# A nanobody against a Telluribacter response regulator

The target was a response regulator from Telluribacter, possibly a single domain of the full protein. All structures and binding effects described here were predicted by a model, and experiments might show something different.

Target sequence: MLNNVLVIDDDETSIFVTKHRIIKSGFAKNVLSFTYSHQAISYLEQLPSLTDAAPDMIFLDLNMPFMNGWKFLDLFTQHFLPRFPTTTVCILSSLIPSEEVKSTIPPYVIAFINKPLSTPDLEALINHENLESYFRSTSSNLQG

Starting nanobody, numbered sequentially along the chain: EVQLVESGGGLVQAGGSLRLSCVASGITGPLPHTAWYRQPPGNERDWVATIGRKLTQYADSVKGRFTVSRDNAKNTLYLQMNSLEPEDTATYYCWDKEYEIWGQGTLVTVSS

The two are predicted to dock like this:
Amino acid sequence: MLNNVLVIDDDETSIFVTKHRIIKSGFAKNVLSFTYSHQAISYLEQLPSLTDAAPDMIFLDLNMPFMNGWKFLDLFTQHFLPRFPTTTVCILSSLIPSEEVKSTIPPYVIAFINKPLSTPDLEALINHENLESYFRSTSSNLQG
Amino acid sequence: EVQLVESGGGLVQAGGSLRLSCVASGITGPLPHTAWYRQPPGNERDWVATIGRKLTQYADSVKGRFTVSRDNAKNTLYLQMNSLEPEDTATYYCWDKEYEIWGQGTLVTVSS
């Protein structure tokens, strides 16, 4: 189970659905949401480096007013990645970027999901190789 | 009790290479979220690289020169440092997210 998740999305209905499904599925213990990405930036600025309150995952909408998801990623890479080096991002958007655009995105963006966040989407994230350590392993180890 | 112990530091000429190790003890199983930091003399601790289960990330200043890896059977994390420069002189620390612990550090000195 992840400890802390942020949801950044200007659509309050999308936030409600996303938070509900995250909590109901047992994906995360704590979920914070922001309707403006600059509010999420202000929140992150106040956290100590390497704190256990740092997000394990951020669900990030791309199309938002004032500061869009792409600008958020630029700021995260420049200012927060050194302070929160294990944070991952899932892009949760109405339109998924092309494969060409995806190849230019930072490595900490580990998933791209169409809104709305579904139960199968969360099941896929639970089994994601970069997240599975937060959940019980489902594979047996072969002795080599 | 869980401990991290770095080793492999030393004096090296500019352009040389070193391989640092971070051995974890007192645990059962791999440490899936760890990072390397360095503290240059008289300065703050700087992020160098992150290693998750498969995800690796590097500071711009070390990209292409440094490589992180792990050996889960030995609970050991590695930092391979190539093309070393005097600016890489620092005490190098490993950090683990799950236990929120640091190693004691290993000193790397790069001479010009």
């Amino acid at each position: 189970m992840l400890n802390n998740v942020l949801v950044i999305d200007d659509d309050e209905t999308s936030i409600f659905v996303t938070k509900h499904r995250i909590i109901k599925s047992g994906f995360a213990k704590n979920v914070l949401s922001f309707t403006y990405s600059h509010q999420a930036i202000s929140y992150l600025e106040q956290l100590p480096s390497l704190t256990d309150a740092a997000p394990d995952m951020i669900f990030l909408d791309l199309n938002m007013p004032f500061m869009n998801g792409w600008k958020f990623l630029d700021l995260f890479t420049q200012h927060f990645l050194p302070r929160f080096p294990t944070t991952t991002v899932c892009i949760l958007s109405s339109l998924i970027p092309s494969e060409e655009v995806k190849s230019t995105i930072p490595p900490y963006v580990i998933a791209f999901i169409n809104k709305p966040l579904s139960t199968p989407d969360l099941e896929a994230l639970i089994n994601h190789e970069n997240l599975e350590s937060y959940f019980r392993s489902t594979s047996s180890n072969l002795q080599g | 009790e869980v401990q991290l112990v770095e080793s492999g530091g030393g004096l090296v000429q500019a352009g040389g290479s070193l391989r640092l190790s971070c051995v974890a003890s007192g645990i059962t199983g791999p440490l899936p979220h760890t990072a390397w930091y360095r503290q240059p003399p008289g300065n703050e601790r700087d992020w160098v690289a992150t290693i998750g289960r498969k995800l690796t990330q590097y500071a711009d200043s070390v990209k292409g020169r440094f490589t992180v890896s792990r050996d889960n059977a030995k609970n050991t994390l590695y930092l391979q440092m190539n093309s070393l420069e005097p600016e890489d002189t620092a005490t190098y620390y490993c950090w683990d997210k799950e236990y929120e612990i640091w190693g004691q550090g290993t000193l790397v000195t790069v001479s010009s």

The nanobody sat mostly on target loops, using its framework as well as its CDRs. Framework residues Tyr37 and Trp102, along with Trp95 of CDR3, lay against target Leu50, while binder Trp47 covered Leu81, Pro82 and Pro85. CDR1 touched target Thr86, Ser133 and Tyr134, and CDR2 reached Pro107, Tyr108 and the stretch from Glu129 to Glu132. In CDR3, Lys97 formed a salt bridge with target Asp56, and Glu100 sat near the like-charged Asp52.

Each step made one swap in the parent sequence, meaning the best design up to that point.

## Around target Thr86

Step 1 made the CDR2 swap G52N, and predicted binding was stronger. The glycine had no steady contact, whereas Asn52 rested on target Thr86 and hydrogen-bonded to its backbone. Binder Arg53 also settled against target Asn130, though Thr50 lost its bond to the Pro85 backbone and Lys54 its packing on Glu129. The new contact may have helped, but replacing a flexible glycine could also have steadied the loop. Asn52 was carried forward.

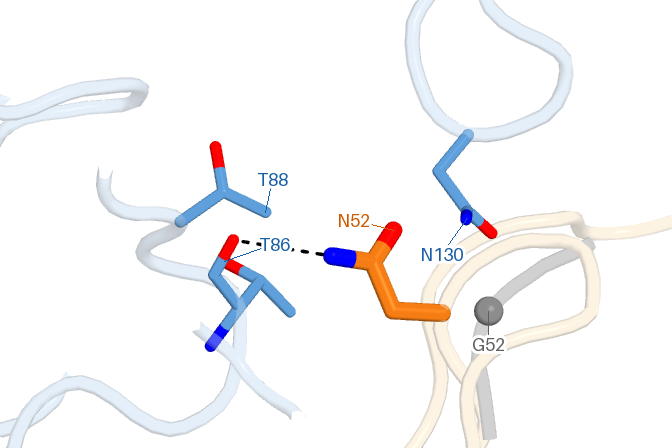
G52N near target Thr86, Thr88 and Asn130, with the old side chain in gray, the new one in orange and target residues in blue. Here and below, any dashes link polar atoms that lie close in one sampled model; the text follows the consensus of the predictions, so the two can differ.

Step 2, H33R in CDR1, was also favored by the calculation. His33 had hydrogen-bonded to target Ser133 and leaned on Tyr134. Arg33 kept these contacts, packed against Thr86, and added hydrogen bonds to Tyr134 and the Asn130 backbone. Its longer reach and multiple donors probably suited this polar patch. Nearby CDR2 contacts rearranged, with the backbone bond to target Asn130 passing from binder Leu55 to Asn52. Arg33 joined the parent sequence.

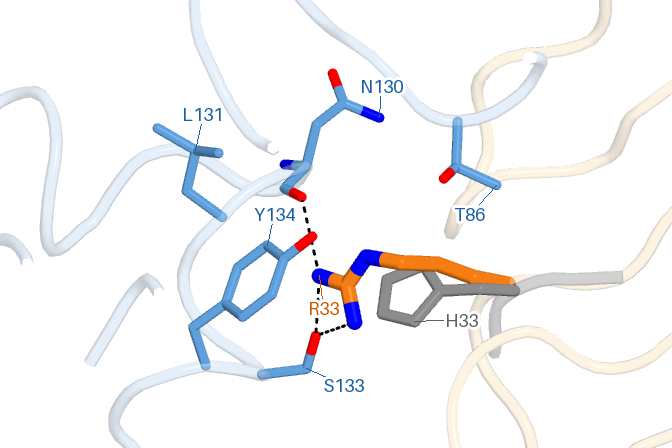
H33R with target Thr86, Asn130, Ser133 and Tyr134.

## CDR2 between target Pro85 and Ser133

Step 3 tried L55F and left predicted binding about the same. Leu55 had touched target Pro107, while the larger ring also reached Thr88, Tyr108, Ile110 and Asn130. The contacts did not explain why this broader coverage brought no gain. Leucine stayed.

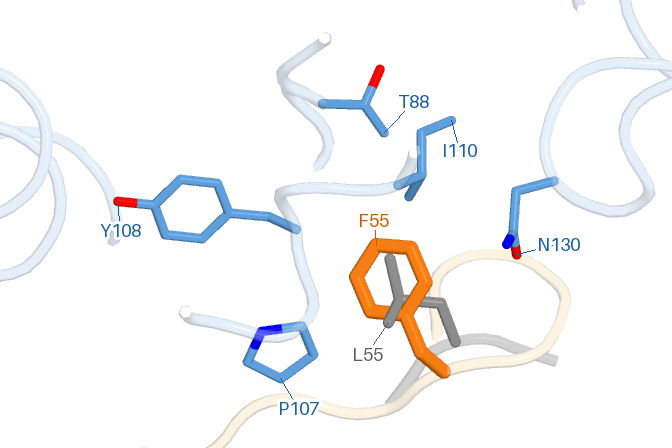
L55F with target Thr88, Pro107, Tyr108, Ile110 and Asn130.

Step 4 introduced T50K, which was strongly disfavored by the calculation. Binder Thr50 had rested on target Pro85, and with lysine the model could not place the nanobody reliably. There were thus no new contacts to interpret, but a long, charged side chain may have been hard to accommodate against the proline. Threonine was retained.

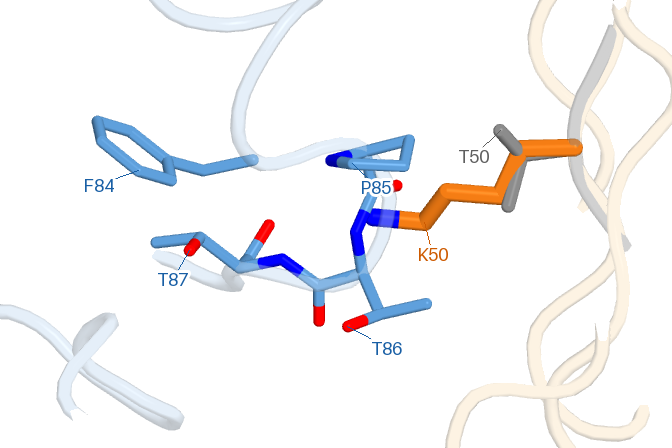
T50K laid onto the parent's pose, beside target Phe84, Pro85, Thr86 and Thr87.

In step 5, R53N was predicted to strengthen binding. Arg53 had formed a salt bridge with target Glu132, bonded to the Glu129 backbone and packed on Asn130. Asn53 kept only the packing and instead hydrogen-bonded to Ser133 and the Asn130 backbone. Its neighbors Lys54 and Leu55 gained backbone bonds to target Asn130, while Asn52 lost its own. A short polar side chain seemed to fit this loop-to-helix stretch well enough to outweigh the salt bridge. Asn53 entered the parent sequence.

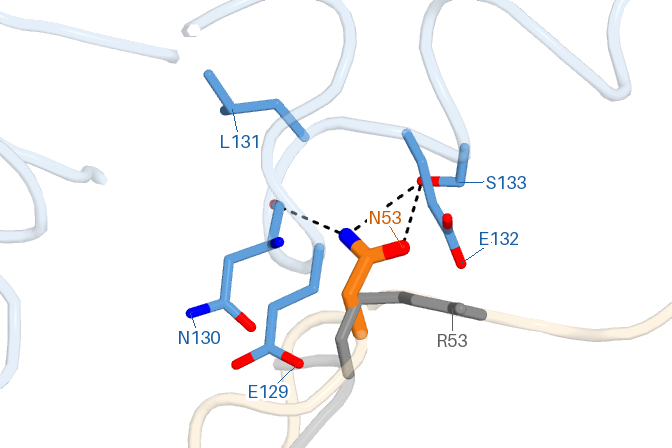
R53N against the target stretch from Glu129 to Ser133.

Step 6 changed the same position with N53Y, and this variant was expected to be a much weaker binder. Tyrosine spread over target Glu129, Asn130, Ser133 and Leu142 and hydrogen-bonded to Glu132. However, the asparagine's hydrogen bonds disappeared, as did the backbone bond from binder Lys54 to Asn130. The bulky ring probably disturbed the close fit of CDR2, and the swap was dropped.

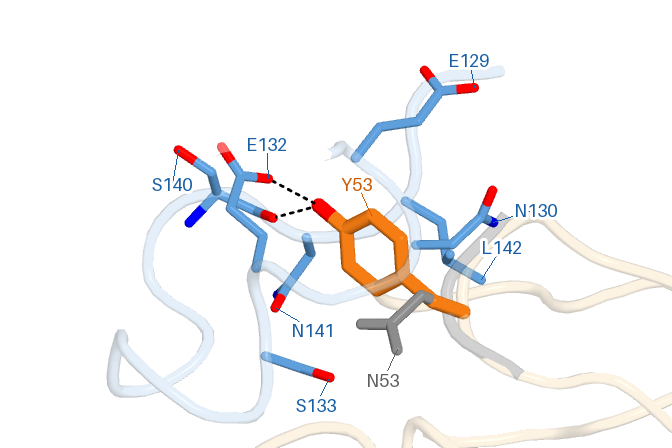
N53Y with target Glu129, Asn130, Glu132, Ser133 and Leu142.

With N53D in step 7, predicted binding was essentially unchanged. Asp53 lacked the asparagine's bond to the target Asn130 backbone but still packed there, and it bonded to both the side chain and backbone of Ser133. Binder Lys54 traded its backbone bond to Asn130 for a salt bridge with Glu132. Small size and polarity apparently mattered more at position 53 than the exact bonding pattern. Asn53 remained.

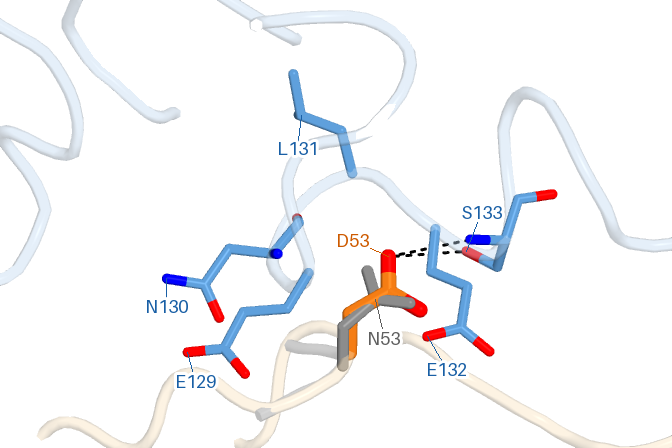
N53D with target Glu129, Asn130, Glu132 and Ser133.

## The target's C-terminal tail and the Tyr108 loop

Step 8, P30I in CDR1, made no real difference to predicted binding. Pro30 had only grazed target Asn141, and isoleucine lay against Ser140 instead. This polar tail probably offered little to a hydrophobic side chain, and proline was kept.

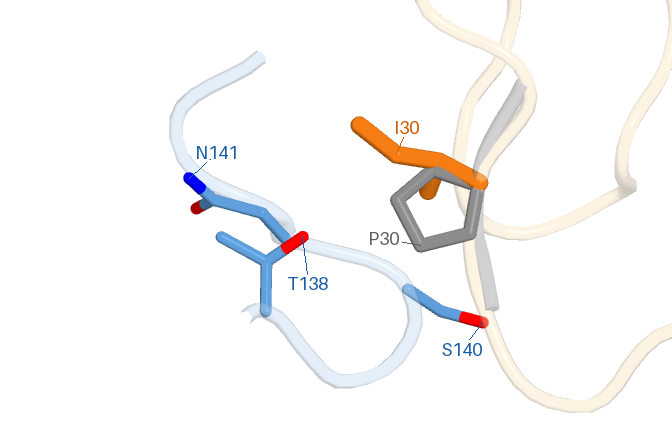
P30I near target Thr138, Ser140 and Asn141.

Step 9 put Q57Y into CDR2, and the calculation rated it level with the parent sequence. Gln57 had packed on target Tyr108 and bonded to its backbone. Tyr57 contacted Leu81, Pro85, Pro107 and Tyr108, with its hydrogen bond going to the Pro85 backbone. Binder Ala35 and Trp95 gained contact with Pro85, but Leu55 came off Pro107. These gains and losses may have cancelled. Glutamine stayed.

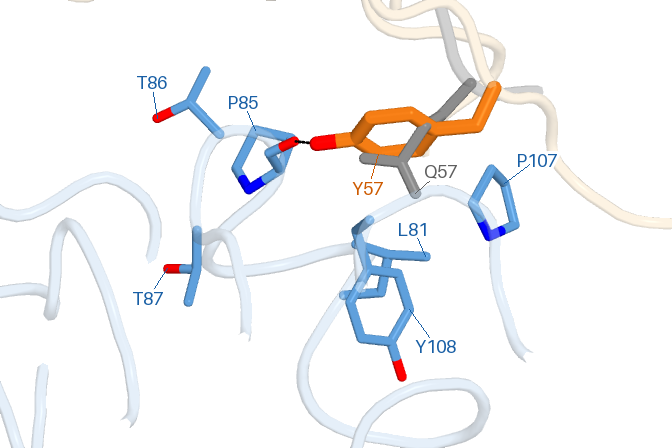
Q57Y with target Leu81, Pro85, Pro107 and Tyr108.

G29A in step 10 had no appreciable effect on predicted binding. This CDR1 glycine had just brushed target Asn141, and alanine made no lasting contact, so little was at stake. The swap was not adopted.

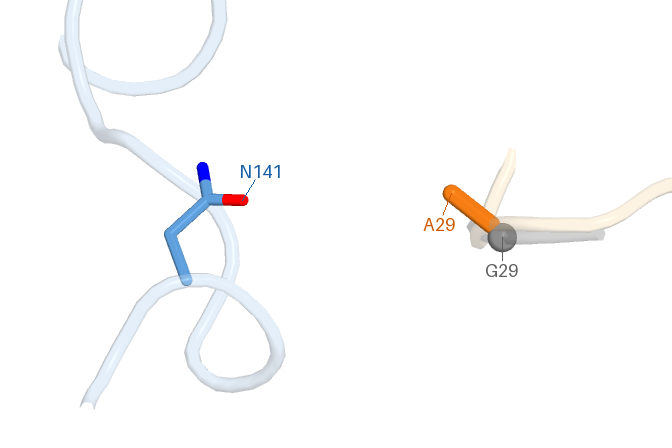
G29A near target Asn141.

Step 11 moved to CDR3 with Y99H, and predicted binding held steady. Neither ring engaged the target consistently, which likely explained the result. Tyr99 remained.

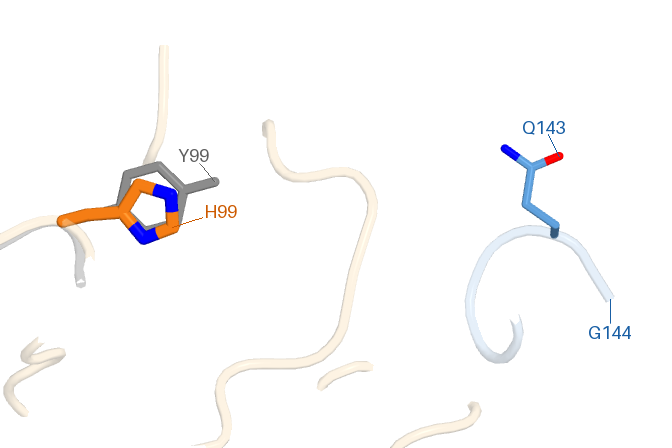
Y99H with target Gln143 and Gly144.

## CDR contacts on either side of target Asn130

In step 12, the CDR1 swap P32H was neither favored nor disfavored. Histidine lay on target Ser133 just as proline had, and binder Leu55 picked up contact with Tyr108. The imidazole found no hydrogen-bond partner, so its polarity seemed to go unused. Proline was retained.

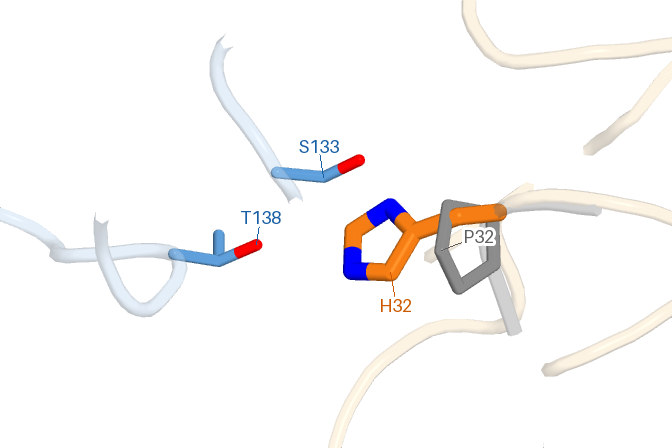
P32H beside target Ser133 and Thr138.

Step 13 repeated L55F, now with Asn53 present, and the variant was expected to bind about as well as the parent sequence. The ring again covered target Thr88, Pro107, Tyr108, Ile110 and Asn130, but Leu55's backbone bond to Asn130 was lost. In both backgrounds, the site accepted a larger hydrophobic group without rewarding it. Leu55 stayed.

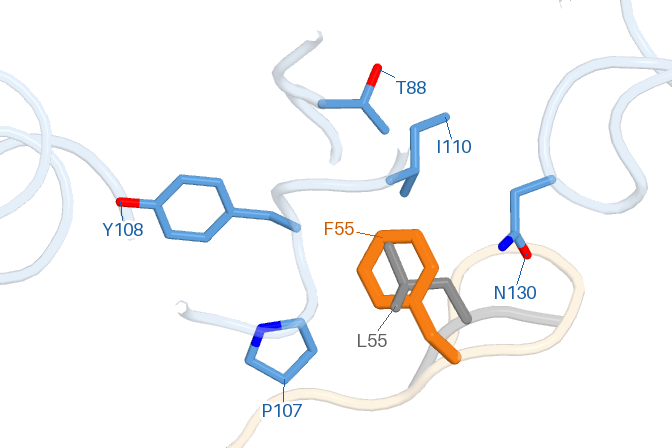
L55F in the Asn53 background, with target Thr88, Pro107, Tyr108, Ile110 and Asn130.

Step 14, N52A, left predicted binding roughly where it was. Alanine lost the bond to the target Thr86 backbone and only skimmed Thr86 and Asn130. Meanwhile, binder Thr50 regained its bond to the Pro85 backbone, and Asn53 added one to the Ser133 backbone. Asparagine's hydrogen bond was evidently dispensable in this background. The gain in step 1 may have come from removing glycine, or neighbors may have compensated here. Asn52 was kept.

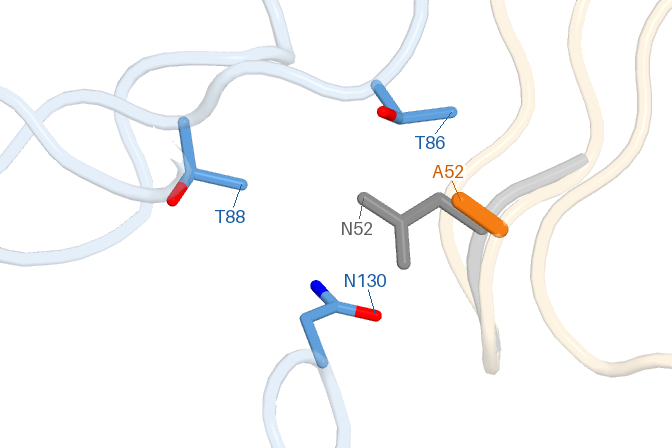
N52A with target Thr86, Thr88 and Asn130.

## The edge of CDR3

Step 15 tried Y99K, with no meaningful change in predicted binding. Like tyrosine and histidine, lysine made no persistent contact, suggesting that position 99 lay outside the working interface. Tyrosine stayed.

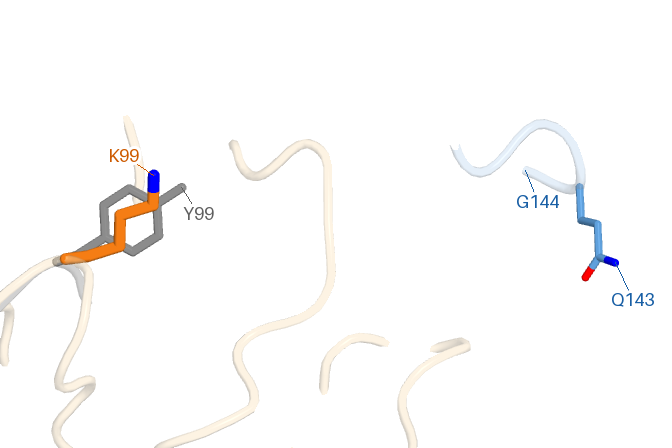
Y99K with target Gln143 and Gly144.

## What this target wants from a binder

The best design combined H33R, G52N and R53N. It was expected to be a much stronger binder than the starting nanobody, and its interface was modelled with confidence.

Final sequence: EVQLVESGGGLVQAGGSLRLSCVASGITGPLPRTAWYRQPPGNERDWVATINNKLTQYADSVKGRFTVSRDNAKNTLYLQMNSLEPEDTATYYCWDKEYEIWGQGTLVTVSS

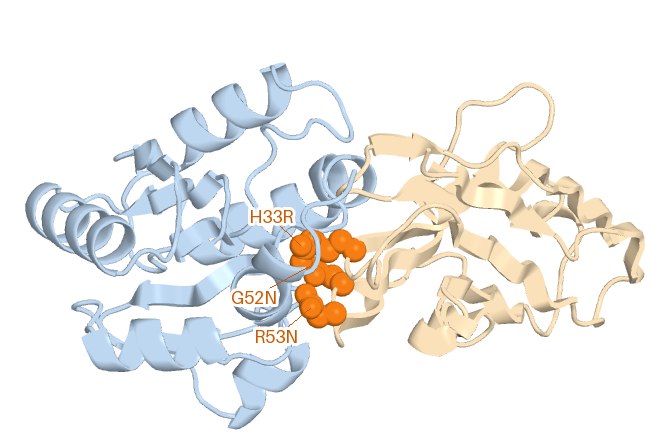
The final complex, with the target in pale blue, the binder in pale orange and side chains that differ from the start as orange spheres.

Binder Tyr37, Trp47, Trp95 and Trp102 provided aromatic cover for target Leu50, Leu81, Pro82 and Pro85, and Lys97 paired with Asp56. These contacts persisted, although the positions were never varied.

The predictions favored polar side chains of the right length around target Thr86 and Asn130 through Tyr134. That meant a long donor, arginine, at binder position 33 and a short residue, asparagine or aspartate, at 53, where the neighboring CDR2 backbone could bond to Asn130. At 52, asparagine beat glycine, and alanine later did about as well as asparagine.

The calculations argued against lysine in place of the compact Thr50 and against long or bulky residues at 53, especially tyrosine. Aromatic rings at 55 and 57 widened the contact without improving predicted binding, and the swaps tried at 29, 30, 32 and 99 offered no predicted advantage.